# An antibody Fv against a heavy-metal-associated domain protein

An arginine on a target strand marked this site, lying against two aromatic rings of the antibody's light chain. The target was a heavy-metal-associated domain-containing protein from Planctomycetales.

Target sequence: MNQPVRLLVSAMLLTGWLVSTANAASPVKNASAIVVKDMHCATCAQKIAAKLYAVPAVLEVRADVKSNTAYIVPQSNKQVSPRALWEAVEAAGFEPVALNGPSGSFKSKPTK

Starting Fv: VH: QVQLVQSGAEVKKPGASVKVSCKGSGYTFTDYKMHWVRQAPGQRLEWIGEITPDYGTTKYNQKFKGRVTLTVDISASTAYMELSSLRSEDTAVYYCARTDRRTGTPGDIWGQGTLVTVSS VL: DVVMTQSPLSLPVTPGEPASISCRSSQSLLEGPFVSWLNWYLQKPGQSPQLLIYGISLRASGVPDRFSGSGSGTDFTLKISRVEAEDVGVYYCMQKSYDSTTFGQGTKVEIK

Predicted structure:
Amino acid sequence: MNQPVRLLVSAMLLTGWLVSTANAASPVKNASAIVVKDMHCATCAQKIAAKLYAVPAVLEVRADVKSNTAYIVPQSNKQVSPRALWEAVEAAGFEPVALNGPSGSFKSKPTK
Amino acid sequence: QVQLVQSGAEVKKPGASVKVSCKGSGYTFTDYKMHWVRQAPGQRLEWIGEITPDYGTTKYNQKFKGRVTLTVDISASTAYMELSSLRSEDTAVYYCARTDRRTGTPGDIWGQGTLVTVSS
Amino acid sequence: DVVMTQSPLSLPVTPGEPASISCRSSQSLLEGPFVSWLNWYLQKPGQSPQLLIYGISLRASGVPDRFSGSGSGTDFTLKISRVEAEDVGVYYCMQKSYDSTTFGQGTKVEIK
């Protein structure tokens, strides 16, 4: 489908639709998505992903340049700090715009 | 320190199966994916697949899908690669490789390799 | 299916001189749903492969700065600014997409 459950980069998120786009269904539990201003090229995405991989408890990072979004899959039964994800994008030299994950939704740097 | 130690060399007949083990030590086994890569004599490296021990999920090179099974025993910190319906062209050195945490690719630590010889 | 093509396949070098290895991919790093990785590995004689360069241009830990990577699109290069005897072996480029990983044919570097 192009039904909302899987395919689309969701312009509006409800429980469950955030990571339901067409995507090889990785576990959505505890997953995070961080939108990054101007993540348009392979080198940009790789630098951002490498910094995100260094955050404690991160198992996998997938970068989508079409939506300017990096998706973060945590290690099982561990929580990834939303502040650490935000700061990792900044350390790569890029500007985070929004972050959605188990600890909530953020449009500015999380406190934790 | 951190190492991957593989099981010893094997000699098999065509049509048989082989199961190669890869024991990780010096690190938390479930924090990393494990890749399997082989190299036939004089040939390039060829990726077989990967397993994520934490979630139990696998990805396979389509060339081997249907003949290869990747598994883990978390309590033994050991990954396994089983290849069935062996052919002479499966003669190769088989490596396990821990994921590089920065990229998710075959990474910073590789096993010593296991020679599997398939001969009639 | 991604095909990775290296040239040259054999590269005899004089110690102290530069060396350059090309790698071309049949598929851009941006082609798939997520950004692919482009890495370089060295397999010294009788040894397992070791990671040299990840993400086109980033050196792995312990890799001397005489090794550098560059490229974009489908064309990538590994350079050794001054070859040393310990640099002999087979160099492989590799592209990792979301669901597959493909190595080049290898370039054998040997002292002349």
């Amino acid at each position: 489908m192009n039904q909302p459950v899987r395919l689309l980069v969701s312009a509006m998120l409800l429980t469950g639709w955030l990571v339901s786009t067409a995507n090889a269904a990785s576990p959505v539990k505890n997953a995070s998505a961080i939108v990054v201003k101007d993540m348009h090229c392979a080198t940009c995405a790789q630098k951002i992903a490498a910094k995100l991989y260094a955050v404690p408890a991160v198992l996998e990072v997938r970068a989508d340049v079409k939506s300017n979004t990096a998706y973060i899959v945590p290690q099982s039964n561990k929580q990834v700090s939303p502040r650490a994800l935000w700061e990792a994008v900044e350390a790569a030299g890029f500007e985070p715009v929004a972050l959605n994950g188990p600890s909530g939704s953020f449009k500015s740097k999380p406190t934790k | 320190q951190v190492q991957l130690v593989q099981s010893g060399a094997e000699v098999k007949k065509p049509g048989a199966s082989v199961k190669v083990s890869c024991k990780g030590s010096g690190y938390t086994f479930t924090d990393y994916k494990m890749h399997w890569v082989r190299q036939a004599p004089g040939q390039r490296l060829e990726w077989i697949g990967e397993i994520t021990p934490d979630y139990g999920t696998t990805k396979y090179n389509q060339k081997f899908k249907g003949r290869v099974t990747l598994t883990v025993d978390i309590s033994a910190s050991t990954a396994y690669m089983e290849l069935s319906s062996l052919r002479s062209e499966d003669t190769a050195v088989y490596y396990c490789a821990r994921t590089d945490r920065r990229t998710g690719t075959p990474g910073d630590i590789w096993g010593q390799g296991t020679l599997v010889t398939v001969s009639s | 299916d991604v095909v990775m093509t290296q040239s040259p396949l054999s590269l005899p070098v004089t110690p102290g001189e530069p060396a350059s290895i090309s790698c071309r991919s049949s598929q851009s790093l941006l082609e798939g749903p997520f950004v692919s990785w482009l890495n370089w590995y060295l397999q010294k004689p009788g040894q397992s492969p070791q990671l040299l360069i990840y993400g086109i241009s980033l050196r792995a830990s312990g890799v001397p700065d005489r090794f550098s990577g560059s490229g974009s699109g489908t064309d990538f290069t590994l350079k050794i600014s001054r070859v040393e005897a310990e640099d002999v072996g087979v160099y492989y480029c590799m592209q990792k997409s979301y669901d597959s990983t493909t190595f080049g044919q290898g370039t054998k570097v040997e002292i002349k």

Every structure and binding verdict here came from prediction, and none was measured. Binder residues carry H: (heavy) or L: (light), and target residues have no prefix. Numbering runs sequentially along each chain, not by an antibody scheme. Each step mutated the template, the best design so far.

## The helical face and the light-chain aromatics

In step 1, H:R102V with L:L30A appeared to leave the modelled Fv far worse at binding. L:Leu30 in CDR-L1 had rested on Ala42 and Val65, while H:Arg102 in CDR-H3 only grazed Ala49, Ala50 and Tyr53. Alanine probably gave up hydrophobic contact, but no reliable pose emerged, and either mutation could have been responsible.

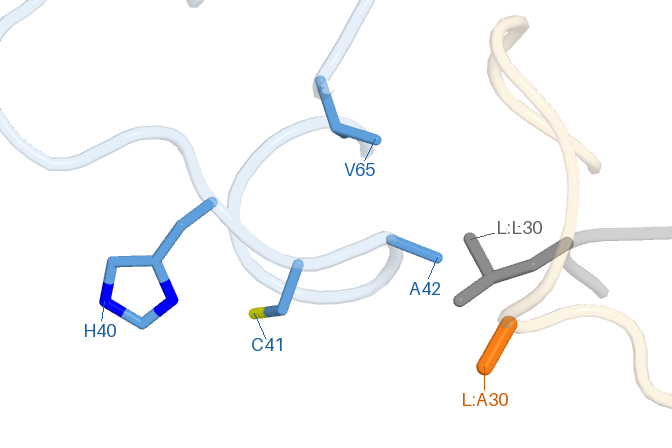
L:L30A near Ala42 and Val65, with the old side chain gray, the new one orange and target residues blue. The close-ups each come from a single predicted structure, whose polar contacts are dashed; some don't hold up in repeat predictions, and the text doesn't count them.

By the model's reckoning, the step 2 variant, L:W37T with L:G55K, bound far more weakly than the template. L:Trp37 had covered helical Gln46 and Ala49, and L:Gly55 in CDR-L2 had just reached Gln46. The new pose was uncertain, but threonine could hardly replace a broad indole ring, and lysine may have crowded the helix.

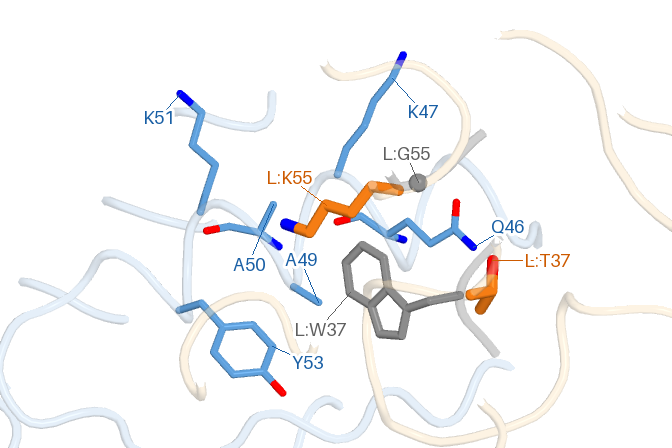
L:W37T and L:G55K, overlaid on the earlier pose near Gln46 and Ala49.

For L:Y98R, step 3, binding probably deteriorated sharply. L:Tyr98 in CDR-L3 had lain against Arg62. The variant could not be placed reliably, but it likely traded favorable aromatic packing for repulsion between two arginines.

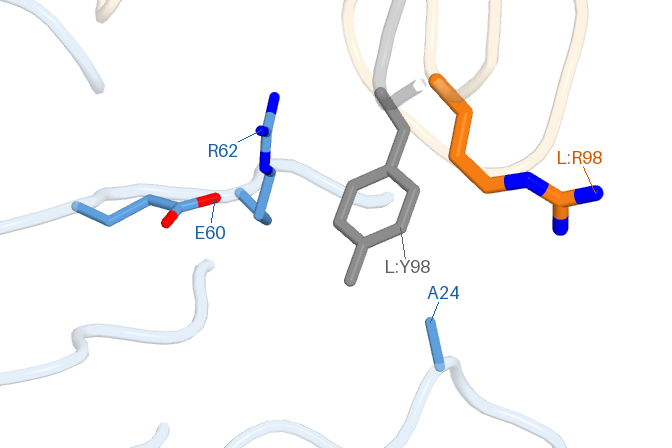
L:Y98R, overlaid on the earlier pose near Glu60 and Arg62.

## Around CDR-H2 and CDR-H3

The predicted verdict on step 4, H:D54E with L:S36G, was much worse binding. H:Asp54 in CDR-H2 had touched Ser76 and hydrogen-bonded to its backbone, while the backbone of L:Ser36 bonded to Gln46. Glutamate may have been too long, or glycine may have loosened CDR-L1; no dependable pose settled the matter.

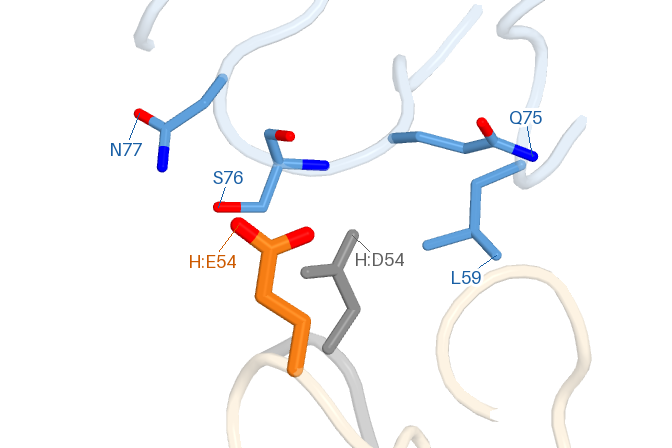
H:D54E, overlaid on the earlier pose near Gln75 and Ser76.

In step 5, H:T103M appeared to make the modelled Fv a far poorer binder. H:Thr103 in CDR-H3 had only brushed Tyr53, yet methionine left the pose uncertain. Losing so faint a contact seemed insufficient cause, which suggested little room for a long side chain.

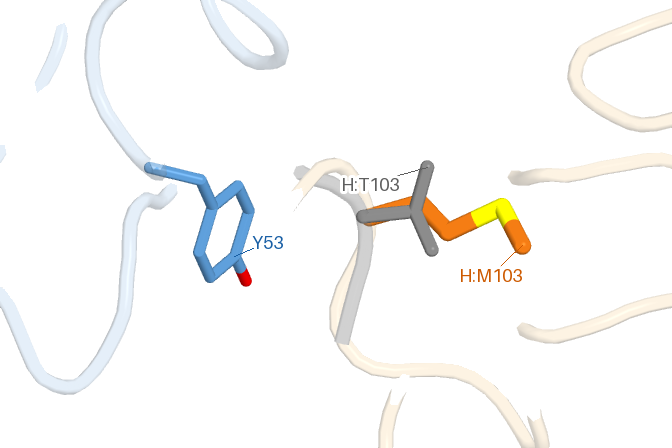
H:T103M beside Tyr53.

The model rated H:D54G, step 6, a stronger binder than the template. The aspartate's contacts with Ser76 gave way to a hydrogen bond from the glycine backbone, and neighboring H:Tyr55 gained packing on Val28. Removing the side chain plausibly let CDR-H2 settle against the target loop. This variant became the template.

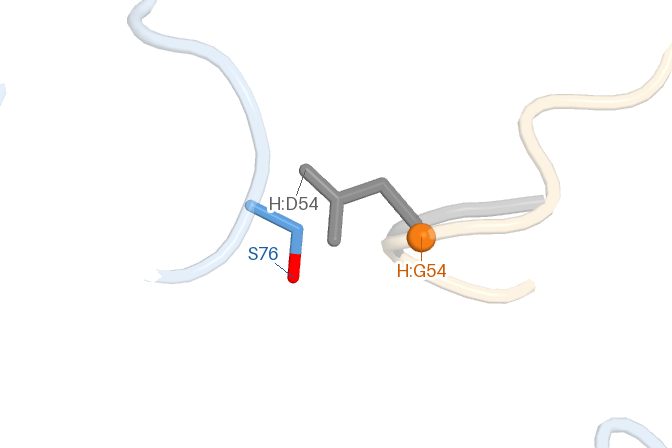
H:D54G beside Ser76, with the old binder overlaid on the new pose.

With H:G56P and L:L30P in step 7, binding probably fell steeply. H:Gly56 had no lasting target contact, whereas L:Leu30 had lain on Ala42 and Val65. Proline restricts the backbone and could have distorted either loop, though the resulting pose was too uncertain to tell.

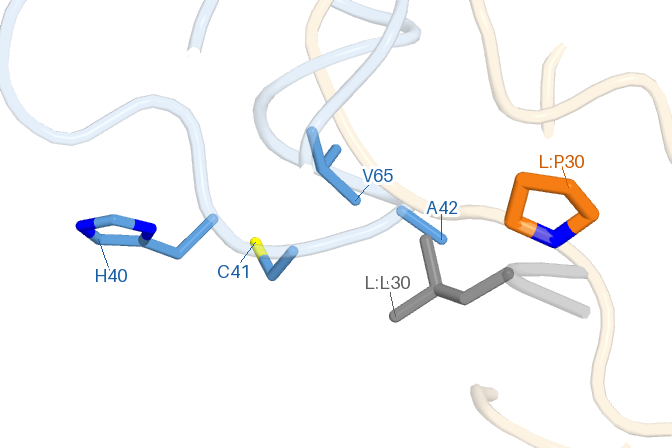
L:L30P, overlaid on the earlier pose near Ala42 and Val65.

For step 8, H:T52L with H:R102V, the computed verdict was greatly worsened binding. H:Thr52 had skimmed Leu59, and H:Arg102 the helix around Ala50. These light contacts did not explain the loss, and no trustworthy pose remained. Valine at H:102 had now accompanied two predicted losses, but never alone.

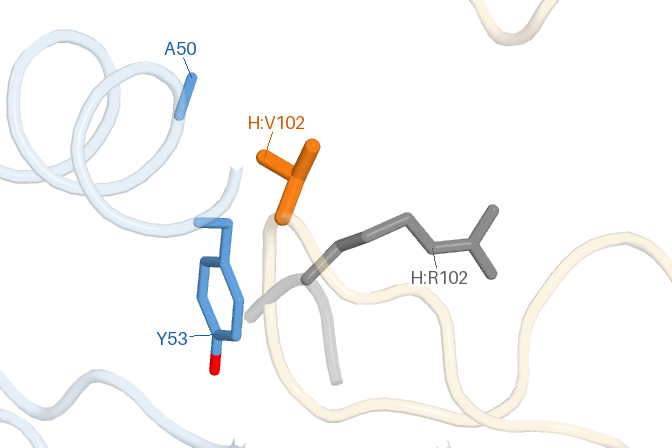
H:R102V near Ala50 and Tyr53.

## Charged contacts and their neighbors

In step 9, H:D31N with L:G55R appeared to weaken modelled binding greatly. H:Asp31 in CDR-H1 had formed a salt bridge with Lys78; neutral asparagine kept only the packing on Gln75. L:Arg55 grazed Ala50, where glycine had grazed Gln46. The pose shifted, bringing H:Glu50 near the like-charged Glu60 and separating H:Gly54 from Ser76, L:Leu29 from Ala42 and L:Leu30 from Val65. A new hydrogen bond from H:Arg101 to the Val58 backbone and packing of L:Val35 on Gln46 evidently did not compensate.

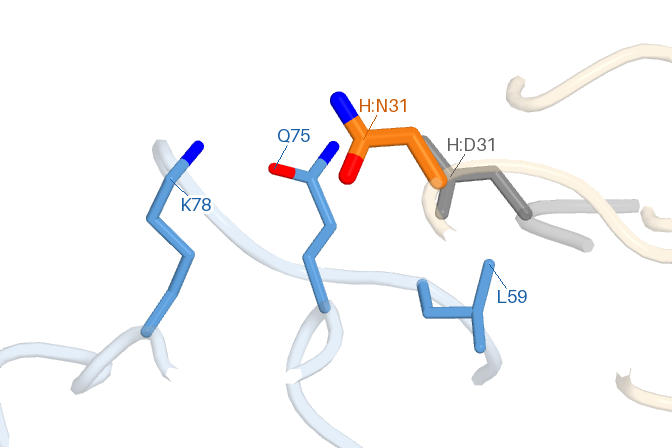
H:D31N near Gln75 and Lys78.

By the model's estimate, L:F34Y with L:Y98T, step 10, bound far less well than the template. L:Phe34 had spanned Arg62, Ala63, Asp64 and Tyr71, while L:Tyr98 had met Arg62 and bonded to the Ala24 backbone. No pose was convincing. As in step 3, a ring beside Arg62 was gone, though the added hydroxyl at L:34 might also have fitted poorly.

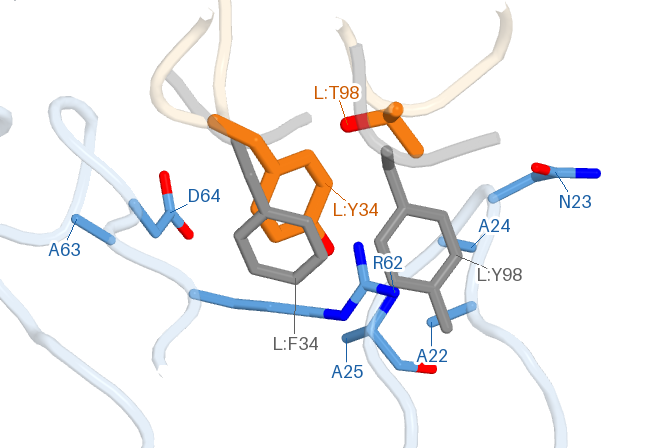
L:F34Y and L:Y98T near Ala24, Arg62 and Asp64.

For H:G56T with H:T103L, step 11, binding probably worsened greatly. H:Gly56 had made no steady contact, but in this template the H:Thr103 backbone bonded to Tyr53. The variant's placement was unreliable. Leucine may have been too bulky, like methionine, or CDR-H2 may have needed glycine's flexibility.

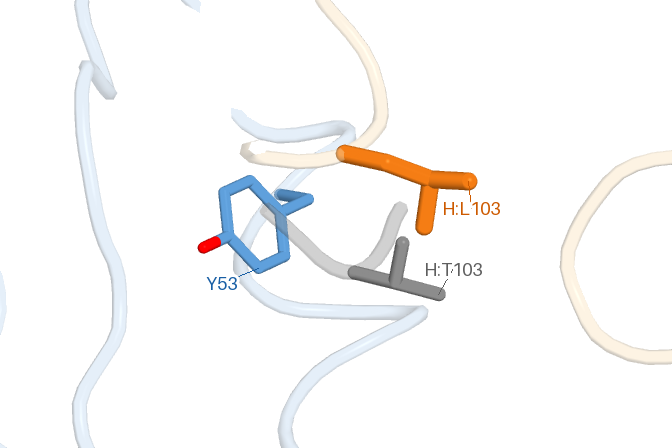
H:T103L beside Tyr53.

The predicted verdict on step 12, H:K33L with H:T103I, was far weaker binding. H:Lys33 in CDR-H1 had formed a salt bridge with Glu60, which leucine could not supply, and isoleucine again enlarged the residue facing Tyr53. The pose was doubtful, and the two effects could not be separated.

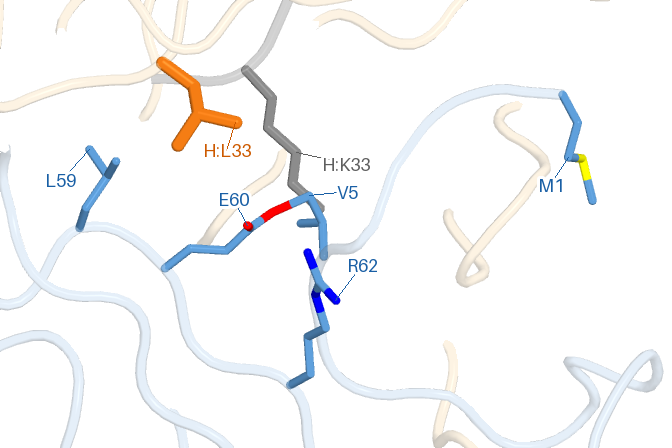
H:K33L near Leu59, Glu60 and Arg62.

## The edges near Tyr53 and Asp64

In step 13, H:T103S with L:P33K appeared to leave the modelled Fv better at binding. L:Pro33 in CDR-L1 had scarcely reached Ala63 and Asp64, whereas lysine made a salt bridge with Asp64. H:Ser103 merely brushed Tyr53, without the earlier backbone bond, and H:Tyr55 lost its Val28 contact. The charge pair was the likelier benefit, although neither mutation was tested alone. Both entered the template.

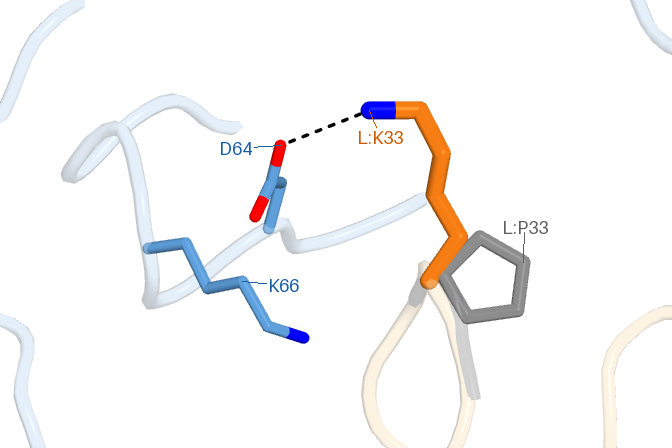
L:P33K near Asp64 and Lys66.

The model judged the step 14 variant, H:R102K with H:D108G, a stronger binder than the template. H:Lys102 grazed Ala49, Ala50 and Tyr53 just as arginine had, keeping the positive charge that valine lacked. H:108, also in CDR-H3, had no steady target contact before or after. The contacts left the gain unexplained, and both mutations were carried forward.

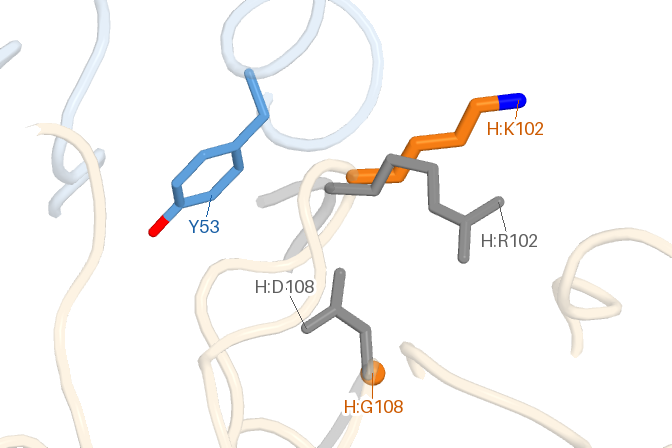
H:R102K and H:D108G, shown with Tyr53.

With L:F34N and L:W37Y in step 15, binding probably declined. L:Asn34 only skimmed Arg62 and Ala63, where phenylalanine had packed broadly. L:Tyr37 kept Gln46 and bonded to the Val61 backbone, but no longer covered Ala49. Nearby, L:Leu29 lost Ala42, L:Leu30 lost Val65 and L:Val35 lost Ala45, suggesting that one or both original rings helped seat CDR-L1. The template was retained.

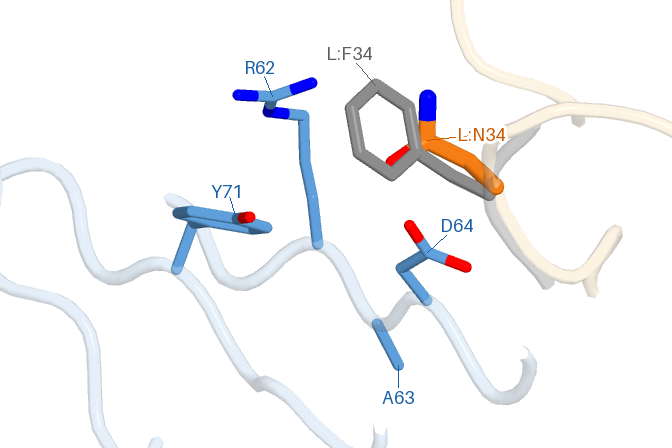
L:F34N near Arg62, Ala63, Asp64 and Tyr71.

## The whole interface

The best design came from step 14 and carried H:D54G, H:R102K, H:T103S, H:D108G and L:P33K. It was predicted to bind far better than the start, with a confidently modelled interface.

Final Fv: VH: QVQLVQSGAEVKKPGASVKVSCKGSGYTFTDYKMHWVRQAPGQRLEWIGEITPGYGTTKYNQKFKGRVTLTVDISASTAYMELSSLRSEDTAVYYCARTDRKSGTPGGIWGQGTLVTVSS VL: DVVMTQSPLSLPVTPGEPASISCRSSQSLLEGKFVSWLNWYLQKPGQSPQLLIYGISLRASGVPDRFSGSGSGTDFTLKISRVEAEDVGVYYCMQKSYDSTTFGQGTKVEIK

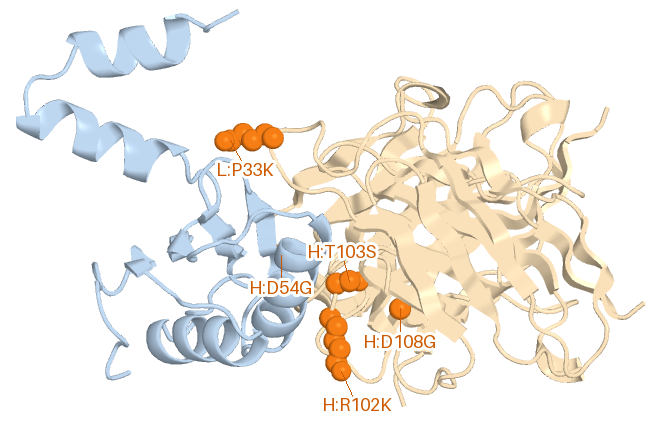
The final complex, with the target pale blue, the binder pale orange and side chains that differ from the start as orange spheres.

The predictions favored a largely hydrophobic CDR-L1, with L:Leu29, L:Leu30 and L:Val35 around Ala42, and the L:Val35 backbone bonded to that of Ala63. They also favored broad rings: L:Trp37 on the helix, and L:Phe34 and L:Tyr98 against Arg62. Complementary charges surrounded this patch, pairing H:Asp31 with Lys78, H:Lys33 with Glu60 and L:Lys33 with Asp64. Glycine suited H:54, beside H:Tyr55 on Leu59 and Val73, while H:Arg101 bonded to the backbones of Tyr53, Val55 and Val58. A long cationic residue at H:102 and a small polar one at H:103 fared best.

The clearest predicted choices to avoid were arginine at L:98 and methionine at H:103. Paired mutations also argued, less directly, against shrinking the aromatics, breaking salt bridges, replacing H:Gly56 or L:Leu30, and placing other bulky hydrophobic residues at H:103.